A binder at this site had to cover nonpolar side chains on a helix and a neighbouring strand while accommodating the charged and amide groups among them. The target was an N-acetyltransferase domain-containing protein from Micrococcales, possibly a single domain of it, and the binder was a nanobody (VHH). All structures and outcomes below were computed, and none was checked by experiment.

Target sequence: MIEREDQLIGDVMLRIEDGWAQAEVAEQGRGVQAELGWTLDPAHQGRGYATEALRAVIGACFTQLGLRRVHAGCFAANEPSWRVMERLGMRREEHSRKTGLHRSGEWMDGMNYGLLAEEWRG

Starting nanobody: EVQLVESGGGVVQPGGSLRLSCAASGSTFNILNMAWYRQAPGKQRELVALITRAGFRVSADSVKGRFTISRVNAKDTVYLQMNSLRPEDTALYYCYMLQRVDDETRHYWGQGTLVTVSS

Residues were numbered sequentially along each chain, not by an antibody scheme. In the starting model, the binder's CDR2 lay against target residues including Val12, Tyr49, Glu52 and Val57, while framework and CDR3 residues surrounded target Gln64. Each trial changed the incumbent, the best design up to that point.

## Trial 1: R100E

R100E reversed the charge of binder Arg100, a CDR3 residue with no persistent target contact. The variant's predicted affinity was higher than that of the starting design, and it became the incumbent. Glu100 made no lasting contact either, so the contacts did not explain the gain.

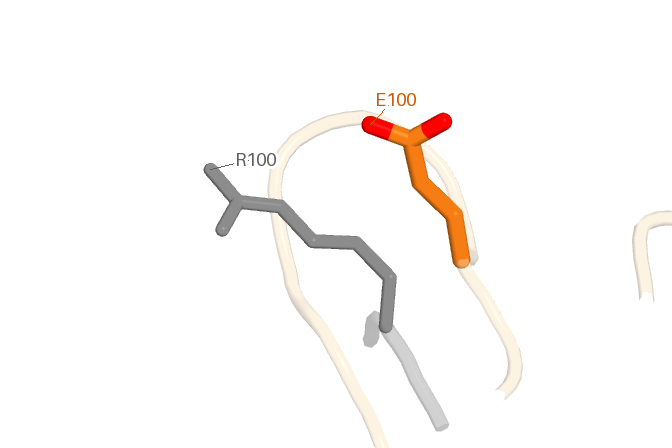
R100E is shown with the old side chain in gray and the new in orange; target residues, blue in the close-ups, are too distant to appear here. Throughout, dashed lines are the polar contacts of just the one model drawn; the text goes by what most predictions agree on, which may be fewer bonds.

## Trial 2: F29S/N33T

F29S/N33T altered CDR1, where Phe29 had no regular target contact and Asn33 grazed target Ala56. Benchmarked against the incumbent, the variant ranked far lower for predicted binding and was dropped. Ser29 and Thr33 behaved much like their predecessors, although binder Asn73 now met target Asp6. Removing the aromatic ring may have disturbed the loop's own packing, but neither change was tested alone.

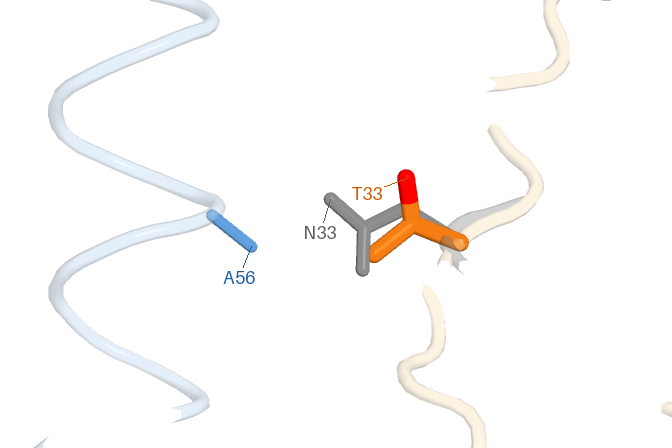
N33T is shown beside target Ala56.

## Trial 3: T52D

T52D placed a carboxylate in CDR2, where binder Thr52 lightly touched Glu52, Ala53 and Ala56 of the target helix. The computed consequence was greatly weakened binding, and Thr52 was retained. The variant could not be placed reliably on the target. Repulsion from target Glu52 and the cost of burying a charge beside alanines were plausible causes.

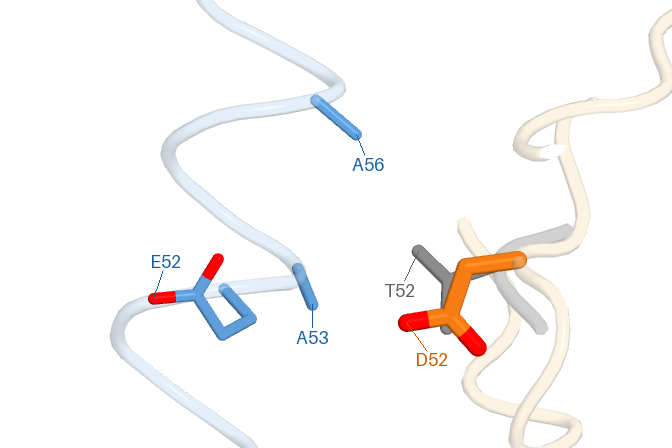
T52D is shown with target Glu52, Ala53 and Ala56.

## Trial 4: A54S/L98D

A54S/L98D changed CDR2 Ala54, which brushed target Arg4, Ile9, Tyr49 and Glu52, and CDR3 Leu98, which had no stable contact. Predicted affinity exceeded the incumbent's, and both changes were carried forward. Ser54 rested against target Tyr49 and hydrogen-bonded to target Glu52, which binder Thr52 also contacted more closely. Asp98 formed no lasting contact. A small hydroxyl suited the neighbouring carboxylate, but the gain could not be assigned to either change.

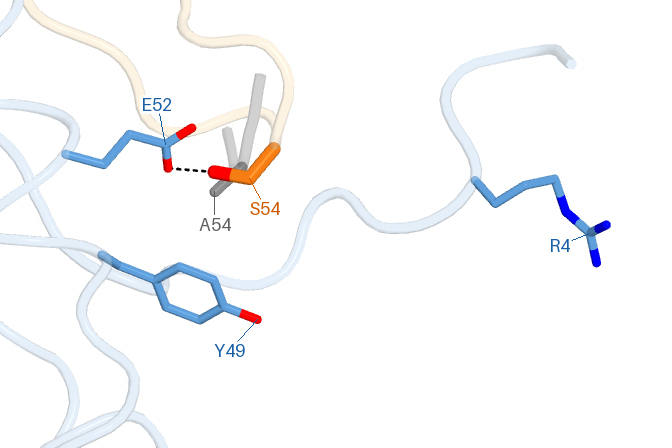
A54S is shown with target Arg4, Tyr49 and Glu52.

## Trial 5: R53H

R53H replaced CDR2 Arg53, which was in marginal contact with target Glu52. The variant ranked below the incumbent for predicted binding and was discarded. His53 remained at the fringe of that glutamate, but binder Thr52 lost contact with target Ala53, and binder Phe56 with target Asp11 and Val12. Arginine may have helped through attraction to the carboxylate or by supporting the loop's shape.

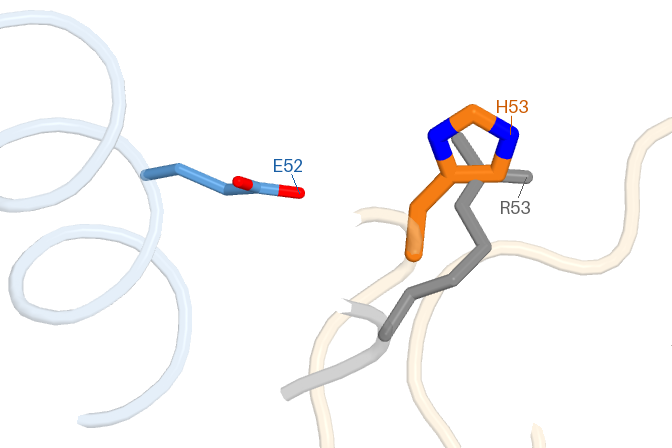
R53H is shown beside target Glu52.

## Trial 6: T52V

T52V exchanged a hydroxyl for a methyl at binder Thr52, which now lay against target Glu52 and Ala53. The modelled result was essentially preserved binding, so the incumbent stood. Val52 kept both contacts, and binder Phe56 additionally reached target Ala50. Together with T52D, this suggested that a compact, uncharged side chain mattered more than the hydroxyl.

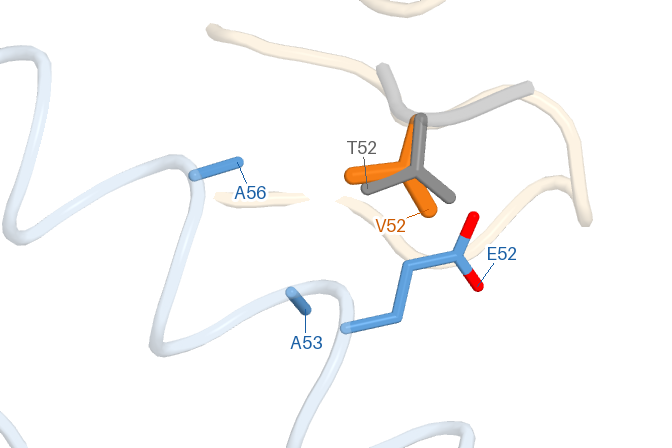
T52V is shown with target Glu52, Ala53 and Ala56.

## Trial 7: S59M

S59M lengthened CDR2 Ser59, whose backbone hydrogen-bonded to that of target Val12 and Leu14. Predicted affinity was about the same as the incumbent's, and the change was not adopted. Met59 kept this pairing, and binder Phe56 again reached target Ala50. Because the bonds came from the main chain, a flexible neutral side chain could apparently be accommodated.

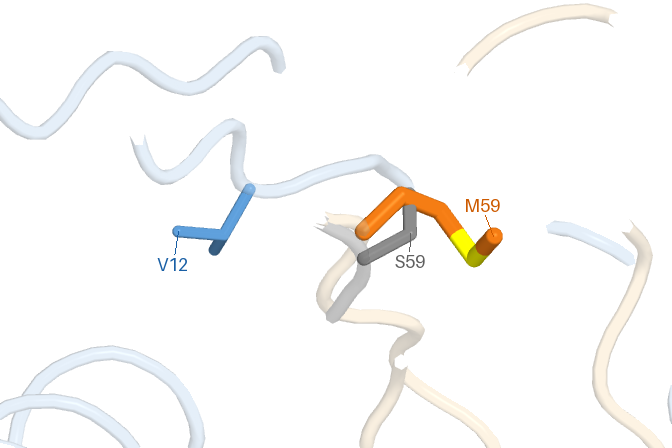
S59M is shown beside target Val12.

## Trial 8: F56N

F56N substituted a small amide for CDR2 Phe56, whose ring sat among target Ile9, Gly10, Asp11, Val12, Leu40, Tyr49 and Ala53. Against the incumbent, the variant ranked far lower for predicted binding and was rejected. Asn56 still touched target Ile9, Tyr49 and Ala53, and hydrogen-bonded to target Glu52 and the Tyr49 backbone. Binder Arg57 gained a backbone bond to target Gly10, while binder Gln44 lost its bond to target Gly31. The new bonds probably did not repay the burial of an amide in a largely nonpolar pocket.

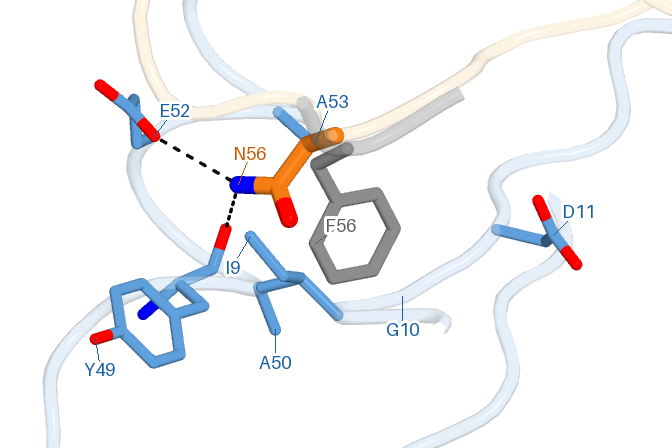
F56N is shown with target residues including Ile9, Tyr49, Glu52 and Ala53.

## Trial 9: V58L/S59R

V58L/S59R enlarged CDR2 Val58, which nestled against target Val12 and Val57, and Ser59, which paired with the target strand. The predicted effect was weakened binding, and neither change was kept. Leu58 retained the valine contacts. Arg59 formed a salt bridge with target Asp11 and kept the backbone bond to Val12, but lost the one to Leu14. Either larger residue could have strained the pairing, evidently without sufficient compensation from the salt bridge.

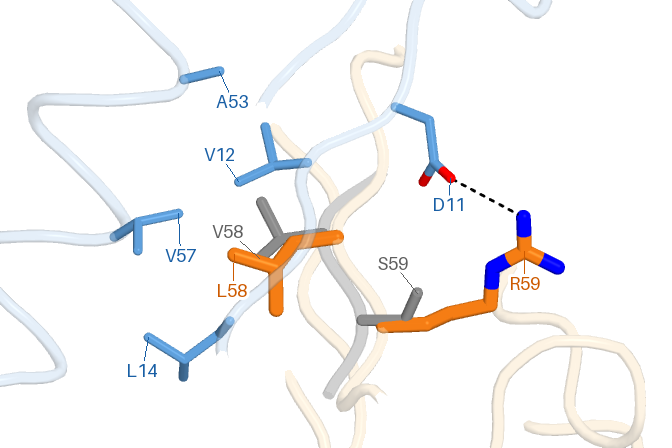
V58L/S59R is shown with target Asp11, Val12, Leu14, Ala53 and Val57.

## Trial 10: F56M/V58S

F56M/V58S changed binder Phe56, in the pocket around target Ile9 and Tyr49, and Val58, against target Val12 and Val57. Computed affinity was far lower than the incumbent's, and the variant was set aside. Met56 retained much of the pocket but lost target Asp11 and Val12. Ser58 touched target Val12 and bonded to its backbone, but no longer reached Val57. Binder Gln44 and Arg45 also lost target Gly31 and Leu65, respectively. Poorer coverage of the target valines was a plausible cause, though the changes were not separated.

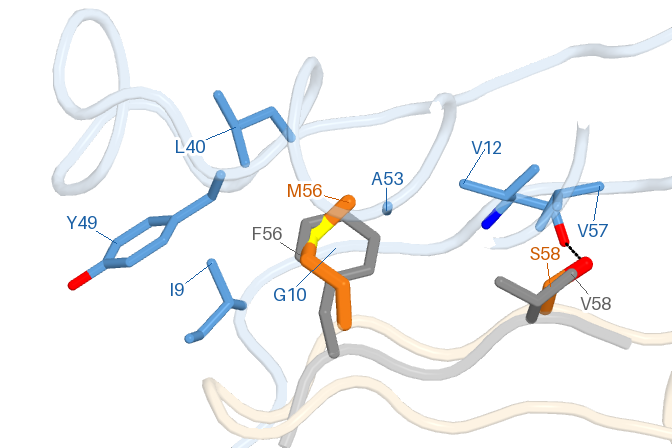
F56M/V58S is shown with target residues including Ile9, Val12, Tyr49 and Val57.

## Trial 11: H107D

H107D introduced an acid at CDR3 His107, which only skimmed target Gln64. The variant ranked about level with the incumbent for predicted binding, and His107 stayed. Asp107 hydrogen-bonded to target Gln64, but a bond at this edge of the interface may have done little more than replace one to water.

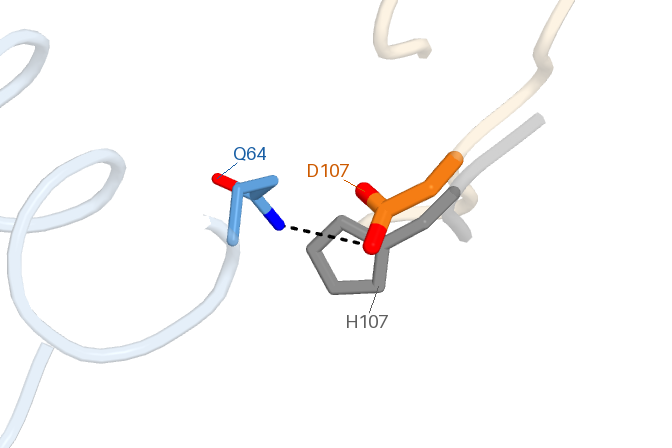
H107D is shown beside target Gln64.

## Trial 12: S54A/Y96L

S54A/Y96L reverted binder Ser54, which contacted target Tyr49 and bonded to Glu52, and replaced CDR3 Tyr96, which lay against target Gln64. The modelled consequence was weaker binding, so the incumbent remained. Ala54 only grazed target Glu52, while Leu96 still contacted Gln64. Binder Lys64 gained a salt bridge with target Asp11, but binder Arg57 lost its backbone bond to target Val12. The cost could have arisen from losing the serine hydroxyl, the tyrosine ring or both.

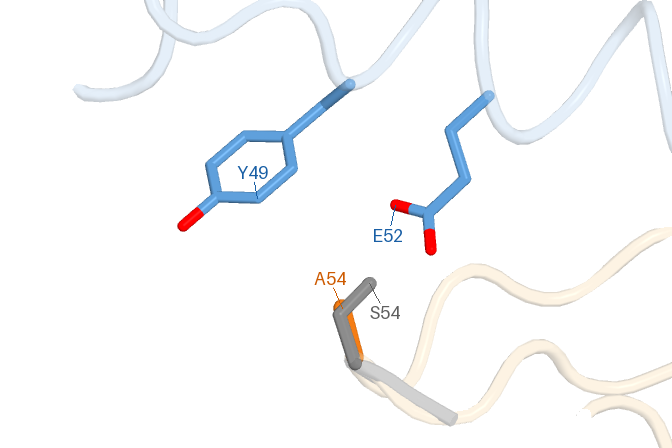
S54A is shown with target Tyr49 and Glu52.

## Trial 13: G55A/F56G

G55A/F56G added a methyl to CDR2 Gly55, which brushed target Ile9, and removed the side chain of Phe56 from the pocket lined by target Ile9, Val12, Leu40 and Tyr49. Predicted affinity was higher than the incumbent's, and this variant replaced it. Ala55 made no persistent contact and Gly56 only grazed target Ala53, but binder Thr52 gained a hydrogen bond to target Glu52.

Filling the pocket was therefore not required in the model. Moving the glycine along the loop may have allowed a more favorable backbone conformation, unavailable with Asn56 or Met56, without burying a polar side chain. This remained an inference about the pair, since neither change was isolated.

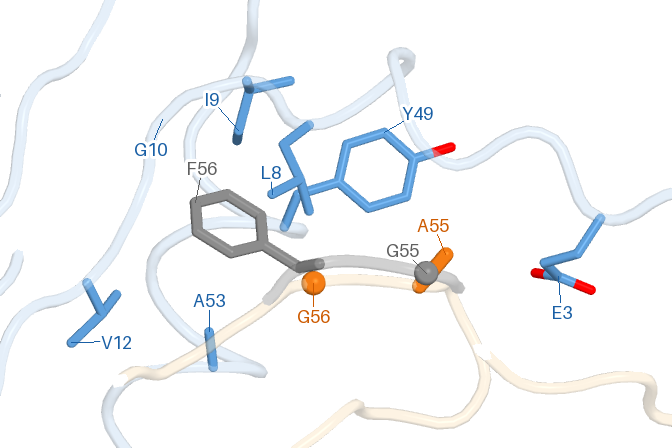
G55A/F56G is shown with target residues including Ile9, Val12, Tyr49 and Ala53.

## Trial 14: S54A/S59T

S54A/S59T changed binder Ser54, still engaging target Tyr49 and Glu52, and Ser59, still paired with target Val12 and Leu14. Benchmarked against the incumbent, the variant ranked about equally for predicted binding and was not retained. Ala54 lost the hydrogen bond, while Thr59 preserved the pairing. The Ser54 hydroxyl thus seemed dispensable in this loop, unless threonine offset its loss. This cast some suspicion on Y96L in trial 12, although that trial had used the earlier loop.

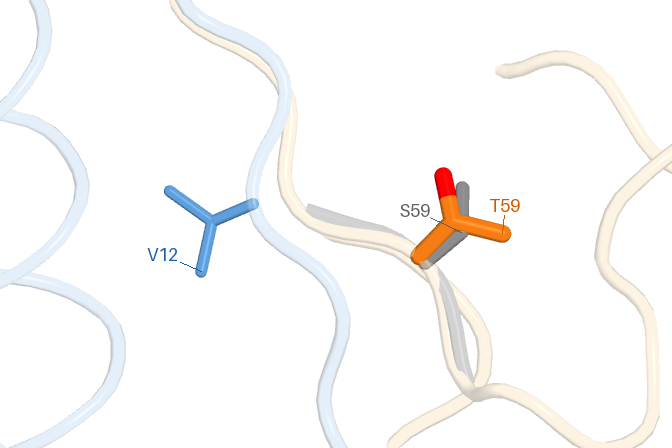
S59T is shown beside target Val12.

## Trial 15: H107Q

H107Q replaced binder His107, which in this incumbent hydrogen-bonded to target Gln64. Binding was predicted to be largely preserved, and the incumbent was unchanged. Gln107 made only glancing contact with target Thr63 and Gln64. As with H107D, the hydrogen bond at this position appeared to matter little.

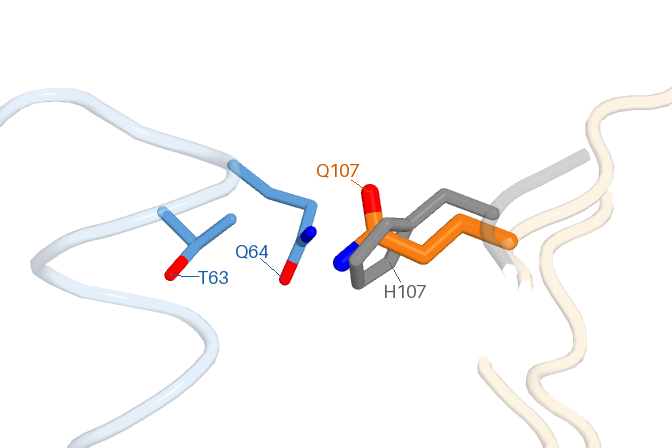
H107Q is shown with target Thr63 and Gln64.

## Trial 16: S59E

S59E put a carboxylate on binder residue 59, where serine paired with the backbone of target Val12 and Leu14. Predicted affinity was far below the incumbent's, and the change was rejected. No reliable bound arrangement emerged. Since methionine had been tolerated, length was an unlikely cause; repulsion from target Asp11, which Arg59 had reached, was more plausible.

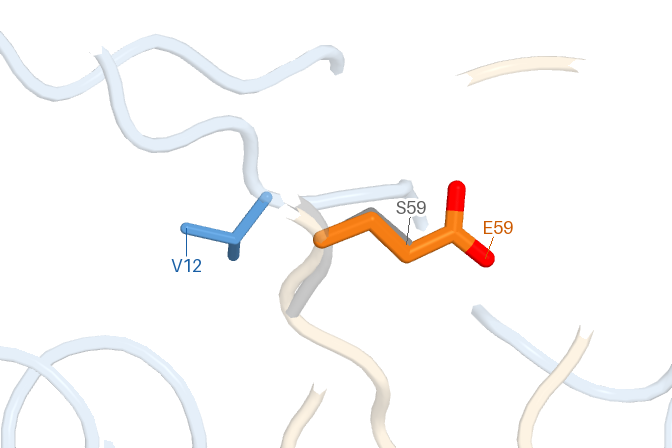
S59E is shown beside target Val12, with the variant laid onto the earlier design's pose.

## The resulting design

The best design came from trial 13 and carried A54S/G55A/F56G/L98D/R100E. Its predicted binding was far stronger than that of the starting nanobody, and its interface was modelled with confidence.

Final nanobody: EVQLVESGGGVVQPGGSLRLSCAASGSTFNILNMAWYRQAPGKQRELVALITRSAGRVSADSVKGRFTISRVNAKDTVYLQMNSLRPEDTALYYCYMDQEVDDETRHYWGQGTLVTVSS

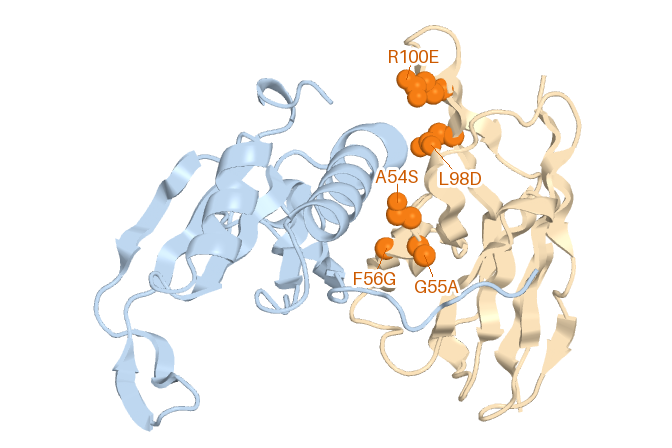
The whole final complex is shown with the target in pale blue, the binder in pale orange and the side chains that differ from the start as orange spheres.

## What the predictions favored

The predictions favored a CDR2 that paired with the target strand, with binder Arg57, Ser59 and the adjoining framework Asp61 bonding to the backbone of target Val12 and Leu14. Asp61 also formed a salt bridge with target Arg15. Binder Leu47, Leu50 and Val58 covered target Leu14, Ala56 and the Val12/Val57 patch, respectively. Binder Tyr37, Tyr96 and Trp109 surrounded target Gln64. Of these nonpolar and aromatic positions, only 58 and 96 were varied, and each replacement occurred in a pair that lowered predicted binding.

Elsewhere on the binder, the models favored a compact neutral residue at 52, arginine over histidine at 53, a small residue at 54, alanine and glycine together at 55 and 56, and an uncharged residue at 59. Position 107 accepted each polar side chain tried. Acids at 98 and 100 accompanied gains that direct contacts did not explain.

The clearest features to avoid were acids at binder positions 52 and 59, near target Glu52 and Asp11, and asparagine in the pocket at 56. The paired changes F29S/N33T and F56M/V58S were also strongly disfavored. An added hydrogen bond or salt bridge did not by itself guarantee stronger predicted binding.